Researcher: The target is a bacterial methylated-DNA-[protein]-cysteine S-methyltransferase DNA binding domain-containing protein, possibly just one domain of it.

Target sequence: MPTVSPSIRQKIYALVSRIPEGTVATYGQIAERVGMGPRQVGRALAEMPKGVACPWHRVINARGEVSLRSGSKVAHLKQQRLLEREGVVFRNGRVDLEVYRWHPDV

Starting nanobody: QVQLVETGGGLVQPGGSLKLSCAASGSVSNIYQMGWYRQAPGKQRELVATMTRDDVINSEDSVKGRFTISRDNAKNTVYLQMNSLKPEDTAVYYCNARVIGRRNYNYWGQGTQVTVSS

Predicted structure:
């Protein structure tokens, strides 16, 4: 599995930091813009160093679901709660991407 | 585009009540969700209560039982009834409308001050 270089990690964090409150992006959206795969984006966010202020909770999968990054149900519920506090609505464990997906170029 | 006009803020004593109104105009047919956020001095803006057009309500735990969000679809207006007000509720209250389309936009009102002080 290719490691994510420090410069690419910084690009991922900078791009994710642009996602507005109450809005989500998919791993694929981030990956396309930084030239990586969605799995590598997920890994970079999961391995984010302490003290980096990045709204990782605003990145979800293409099905509109929060992802279990460490396999922890607690982390999954924390991500959902953070999004709900920003006004994102979950229905049957999914976010309606037509409503909440970030469109940064338009 | 959507314009939001907020009314109802003011100064009130602890234990008192206020009702905020937010009327939406313009391209209102694509509004999916309306609601209220607040920002106290030195704090980040936080959700107070929101309501989707199919009546799903989110509200912050600290206001449950005291604040009630409601709407009037004919007027494209959302209300926030605030009862049992506490000094901790002092903030600028902002109306928000989420619109779906080619870009999913959030529109914000200019805010209305709520001050709870004896």
């Amino acid at each position: 599995m290719p490691t994510v270089s420090p410069s690419i990690r910084q690009k991922i964090y900078a791009l994710v930091s642009r996602i507005p409150e109450g809005t989500v992006a998919t791993y694929g959206q981030i990956a396309e813009r930084v030239g990586m795969g969605p799995r590598q984006v997920g890994r970079a966010l999961a391995e984010m160093p302490k003290g980096v202020a990045c709204p990782w909770h605003r990145v979800i999968n293409a099905r509109g679901e929060v992802s279990l990054r460490s396999g922890s149900k607690v982390a999954h519920l924390k991500q959902q709660r953070l999004l709900e506090r920003e006004g994102v609505v979950f229905r049957n464990g999914r976010v309606d991407l037509e409503v909440y997906r970030w469109h940064p170029d338009v | 585009q959507v314009q939001l006009v907020e009314t109802g803020g003011g100064l009130v004593q602890p234990g008192g009540s206020l009702k905020l109104s937010c009327a939406a105009s313009g391209s209102v047919s694509n509004i999916y969700q309306m609601g209220w956020y607040r920002q106290a001095p030195g704090k980040q803006r936080e959700l107070v209560a929101t309501m989707t057009r199919d009546d799903v309500i989110n509200s912050e735990d600290s206001v449950k039982g005291r604040f009630t969000i409601s709407r009037d679809n004919a007027k494209n207006t959302v209300y926030l009834q605030m009862n049992s007000l506490k000094p901790e509720d002092t903030a600028v209250y902002y109306c928000n409308a989420r619109v779906i389309g080619r870009r999913n936009y959030n529109y914000w009102g200019q805010g209305t001050q709520v001050t709870v002080s004896s």

Where does this binder sit?

Modeller: On target loops and helices spanning Glu21 to Thr23, Glu84 to Arg91 and Leu97 to Val106. All structures and stability changes here are computed estimates, not measurements. Numbering is sequential along each chain, with no antibody scheme.

Researcher: The first trial puts glutamine in place of Asn106, in the binder's CDR3, which only grazes target Glu21 and Thr23. What happens?

Modeller: The mutation is predicted to stabilize the complex and enters the working design. Gln106 hydrogen-bonds to the target's Glu21 backbone, probably thanks to its longer reach. Binder Leu47 also gains a backbone hydrogen bond with target Arg85.

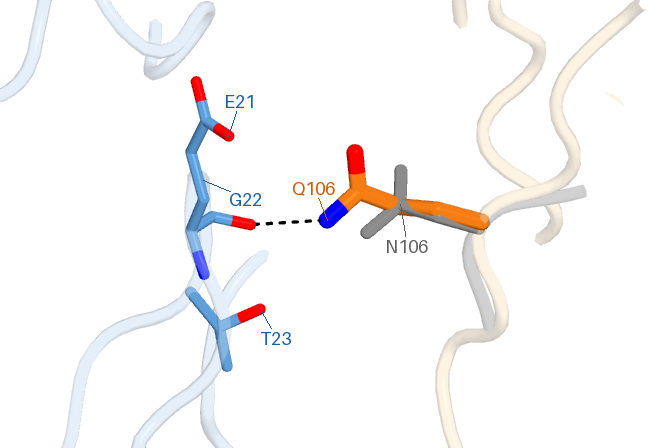
Glutamine in place of Asn106 near Glu21, Gly22 and Thr23, with the old side chain gray, the new one orange and target residues blue. In every panel, a dashed line is a polar contact in that particular model; the text follows the consensus of the predictions, so the two can differ.

Researcher: And glutamine in place of CDR3's Arg98? The arginine hydrogen-bonds to the target's Gly22 backbone and rests against target Tyr100.

Modeller: That is predicted to destabilize the complex greatly, so arginine stays. No reliable pose emerges. Glutamine may lack the necessary length or charge.

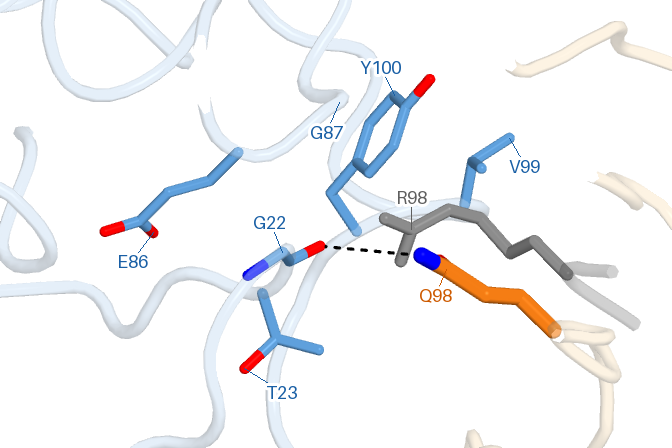
Glutamine in place of Arg98, with target Gly22, Glu86 and Tyr100.

Researcher: What about glutamate in place of CDR3's Tyr105, which has no lasting target contact?

Modeller: The prediction is a more stable complex, and Glu105 is kept. It makes no lasting contact either, so any benefit seems indirect. Binder Arg98 gains packing against target Gly22 and a hydrogen bond to the target's Glu86 backbone. Binder Asn104 gains packing on target Val99, while Leu47 loses its backbone bond.

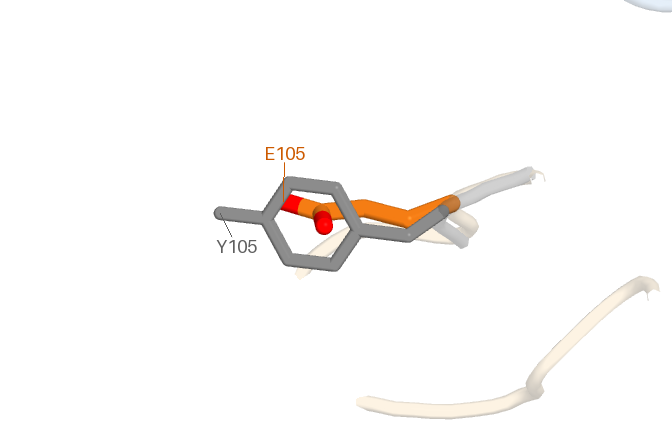
Glutamate in place of Tyr105, with no target residue close enough to draw.

Researcher: In CDR1, Tyr32 hydrogen-bonds to target Arg91 and lies against target Val99. How does aspartate fare there?

Modeller: Predicted stability is about the same, and tyrosine stays. Asp32 still touches Val99, but the Arg91 bond goes, as does binder Asn104's bond to the Val99 backbone. A negative charge near Arg91 may compensate.

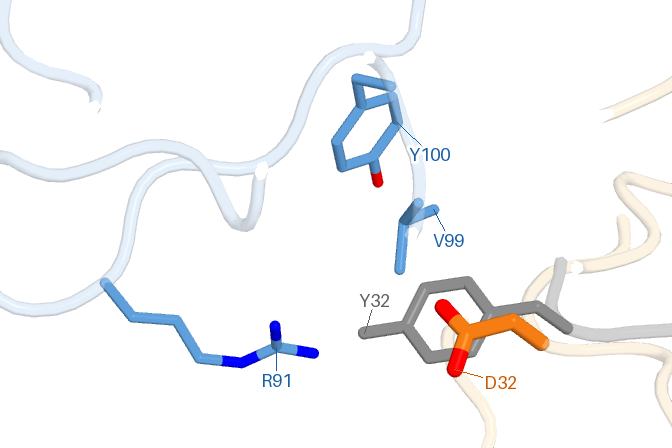
Aspartate in place of Tyr32, with target Arg91, Val99 and Tyr100.

Researcher: Next is asparagine in place of binder Arg98, which now bonds to the target backbone at Gly22 and Glu86 and packs against Gly22 and Tyr100.

Modeller: A large destabilization is predicted, so it is dropped. The binder has no dependable placement. Asparagine is probably too short to bridge those target segments.

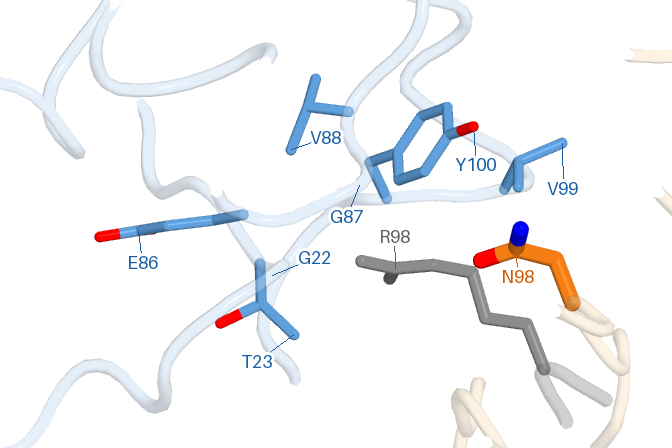
Asparagine in place of Arg98, with target Gly22, Glu86 and Tyr100.

Researcher: And glutamine in place of CDR3's Arg102, which just brushes target His103 and Val106?

Modeller: The complex is predicted to be about as stable, and the working design stands. Glutamine brushes the same residues, suggesting that this charge contributes little.

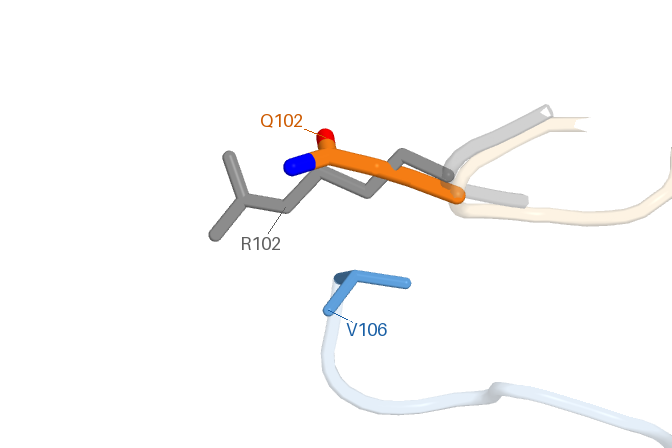
Glutamine in place of Arg102, beside target Val106.

Researcher: CDR3's Asn104 hydrogen-bonds to the target backbone at Glu98, Val99 and Arg101, and packs against Val99. What does alanine do there?

Modeller: It is predicted to destabilize the complex and is set aside. Alanine only skims target Val99, Arg101 and His103. Binder Thr52 and Asn58 gain hydrogen bonds to target Arg91 and the Glu84 backbone respectively, but these apparently cannot replace the amide's bonds.

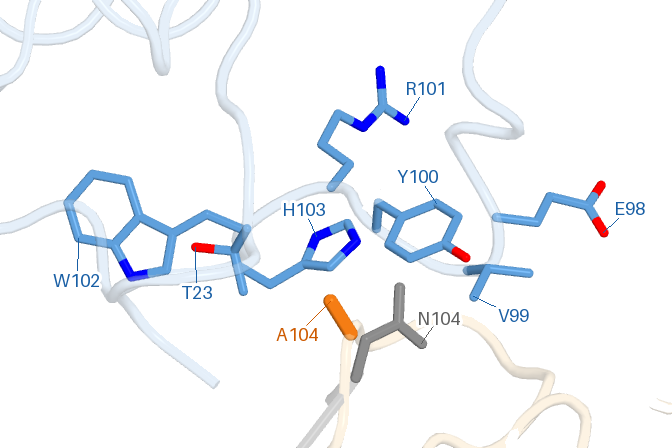
Alanine in place of Asn104, with target Glu98, Val99, Arg101 and His103.

Researcher: What about tyrosine in place of binder Arg98, with its contacts to target Gly22, Glu86 and Tyr100?

Modeller: Predicted stability falls sharply, and arginine remains. No trustworthy pose is found. A rigid, neutral ring presumably cannot mimic arginine's flexible reach toward backbone carbonyls.

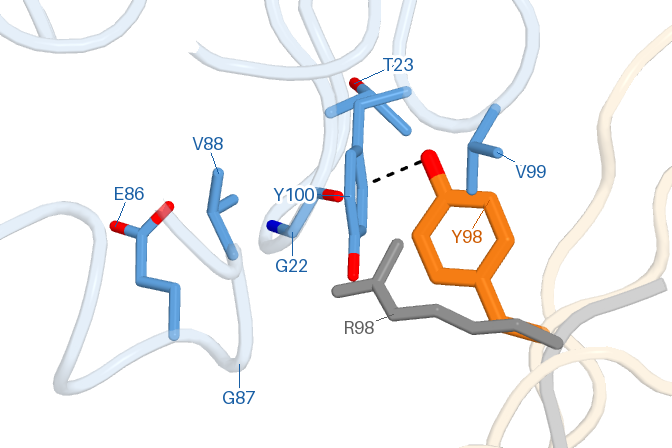
Tyrosine in place of Arg98, with target Gly22, Glu86 and Tyr100.

Researcher: And lysine in place of binder Tyr32, the neighbour of target Arg91 and Val99?

Modeller: The complex comes out destabilized in the prediction, so tyrosine stays. Lysine keeps the Val99 contact but not the Arg91 bond. Binder Leu47 gains packing on target Gly87, and binder Thr52 and Val56 on target Val89, while a salt bridge from binder Arg45 to target Glu21 disappears. Since aspartate is tolerated, positive charge near Arg91 may be the problem.

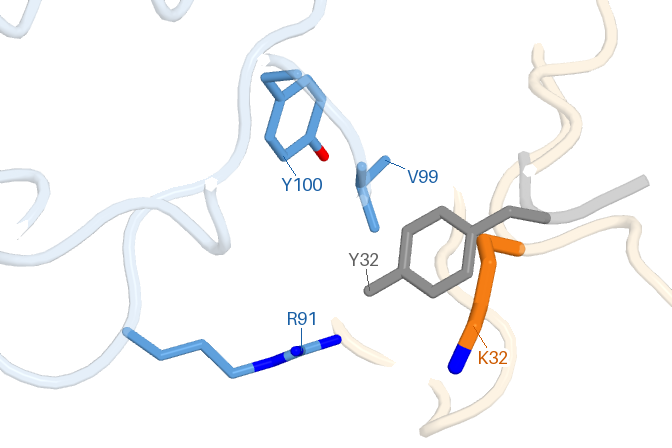
Lysine in place of Tyr32, with target Arg91, Val99 and Tyr100.

Researcher: CDR3's Ile100 sits against target Val99. What if aspartate takes its place?

Modeller: Severe destabilization is predicted, and the mutation is discarded. The pose becomes uncertain. Aspartate probably trades a hydrophobic contact for a charge unwelcome near target Val99 and Glu98.

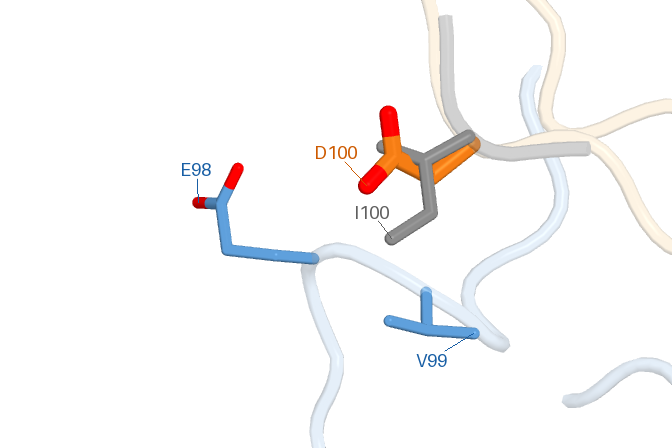
Aspartate in place of Ile100, with target Glu98 and Val99.

Researcher: How about glutamine in place of binder Asn104, which bonds to the target backbone at Glu98, Val99 and Arg101?

Modeller: This is predicted to destabilize the complex, so asparagine stays. Glutamine retains only the Glu98 bond and leans on target His103. Binder Arg98 also loses its packing on target Gly22 and its bond to Glu86. The extra methylene likely puts the amide out of register.

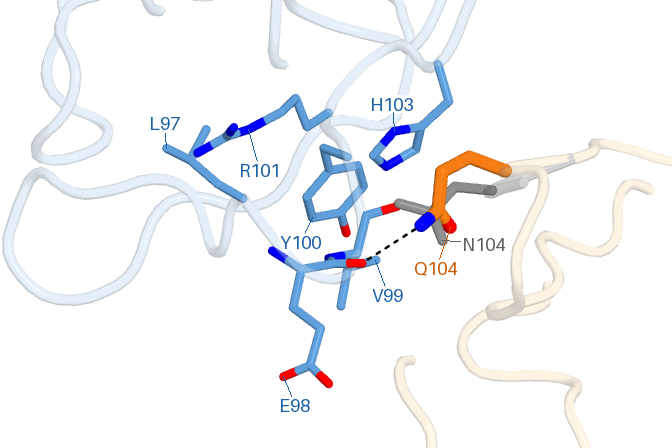
Glutamine in place of Asn104, with target Glu98, Val99, Arg101 and His103.

Researcher: In CDR2, Asp54 forms a salt bridge with target Arg91. What does histidine do in its place?

Modeller: It is predicted to leave the complex far less stable and is not kept. There is no credible pose, plausibly because histidine offers Arg91 no negative charge.

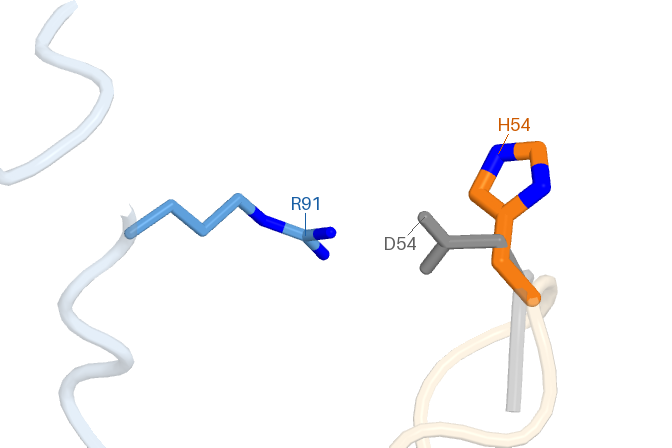
Histidine in place of Asp54, laid onto the earlier design's pose, beside target Arg91.

Researcher: And glutamine in place of that same Asp54, the partner of target Arg91?

Modeller: Again the predicted destabilization is large, and aspartate stays. The binder cannot be placed reliably. With both replacements faring this way, polarity alone seems no substitute for the carboxylate.

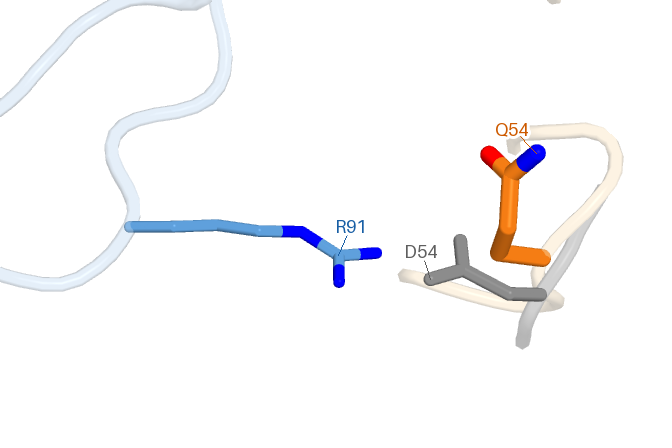
Glutamine in place of Asp54, beside target Arg91.

Researcher: What about glycine in place of binder Asn104, with its bonds to the target's Glu98, Val99 and Arg101 backbone?

Modeller: Glycine is predicted to destabilize the complex heavily and is dropped. It merely grazes the target. The Thr52 and Asn58 bonds seen with alanine return, but binder Ile100 loses target Val99, and binder Arg103 its bond to the target's Val106 backbone. Beyond removing the amide, glycine may loosen CDR3.

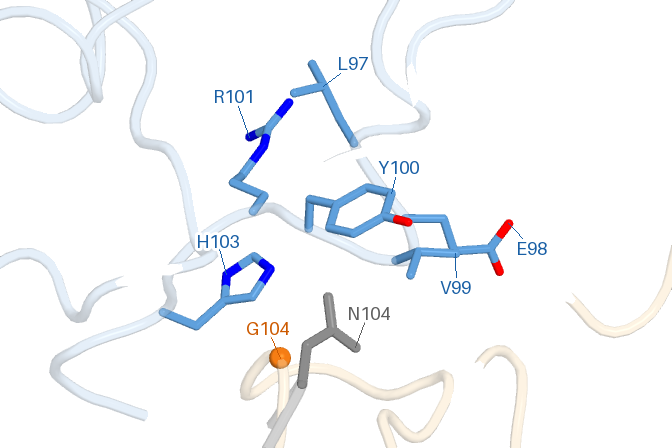
Glycine in place of Asn104, with target Glu98, Val99, Arg101 and His103.

Researcher: CDR2's Asn58 lightly touches target Val88 and Val89. How does leucine fare there?

Modeller: Stabilization is predicted, and Leu58 joins the working design. It nestles against target Glu84, Gly87 and Val89, and binder Leu47 also meets Gly87. A hydrophobic side chain probably covers this largely nonpolar patch better than an amide.

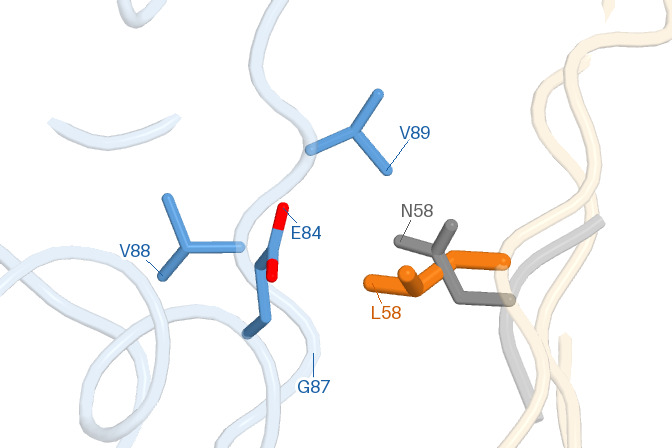
Leucine in place of Asn58, with target Glu84, Gly87, Val88 and Val89.

Researcher: With Leu58 present, what about asparagine in place of binder Arg98, which still contacts target Gly22, Glu86 and Tyr100?

Modeller: As before, it is predicted to destabilize the complex greatly, and arginine stays. No convincing pose appears, so the added packing apparently cannot make up for arginine's contacts.

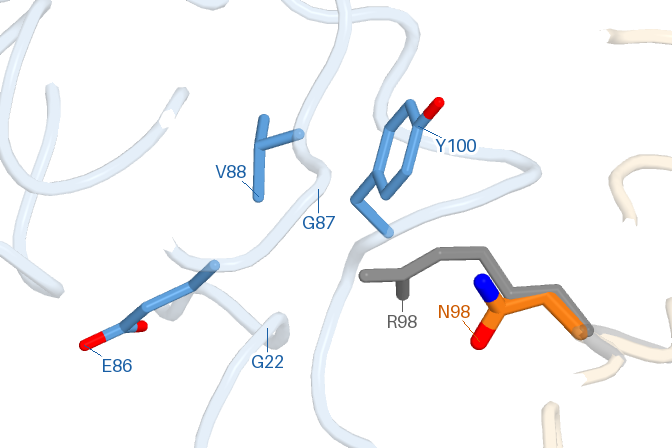
Asparagine in place of Arg98, laid onto the earlier design's pose, with target Gly22, Glu86 and Tyr100.

Researcher: Which design is best overall?

Modeller: The one carrying Leu58, Glu105 and Gln106. Its complex is predicted to be far more stable than the starting one, with moderate confidence in the interface.

Final nanobody: QVQLVETGGGLVQPGGSLKLSCAASGSVSNIYQMGWYRQAPGKQRELVATMTRDDVILSEDSVKGRFTISRDNAKNTVYLQMNSLKPEDTAVYYCNARVIGRRNEQYWGQGTQVTVSS

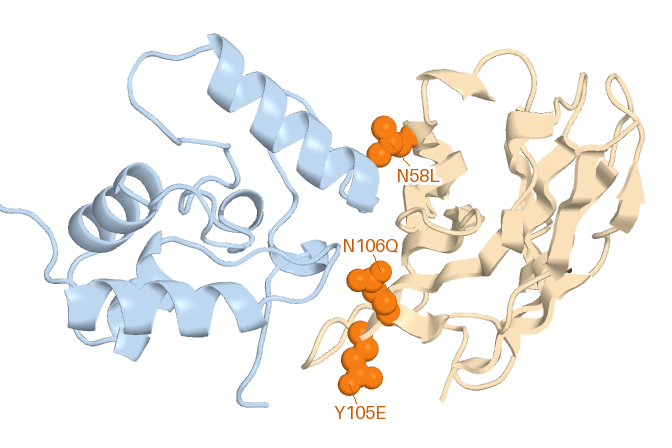
The whole final complex, target pale blue and binder pale orange, with side chains that differ from the start as orange spheres.

Researcher: So what does this target want from a binder?

Modeller: The predictions favor side chains that fit its exposed backbone: binder Arg98 bridging target Gly22 and Glu86, Asn104 along target Glu98, Val99 and Arg101, and Gln106 reaching target Glu21. They also favor a negative charge at binder position 54 for target Arg91, and hydrophobic residues at binder positions 100 and 58, against target Val99 and Val89 respectively. Glutamate is preferred to tyrosine at binder position 105, for reasons the contacts leave unclear.

On the binder, they argue against replacing Arg98, resizing Asn104, neutralizing Asp54, or introducing a negative charge at 100 or a positive one at 32.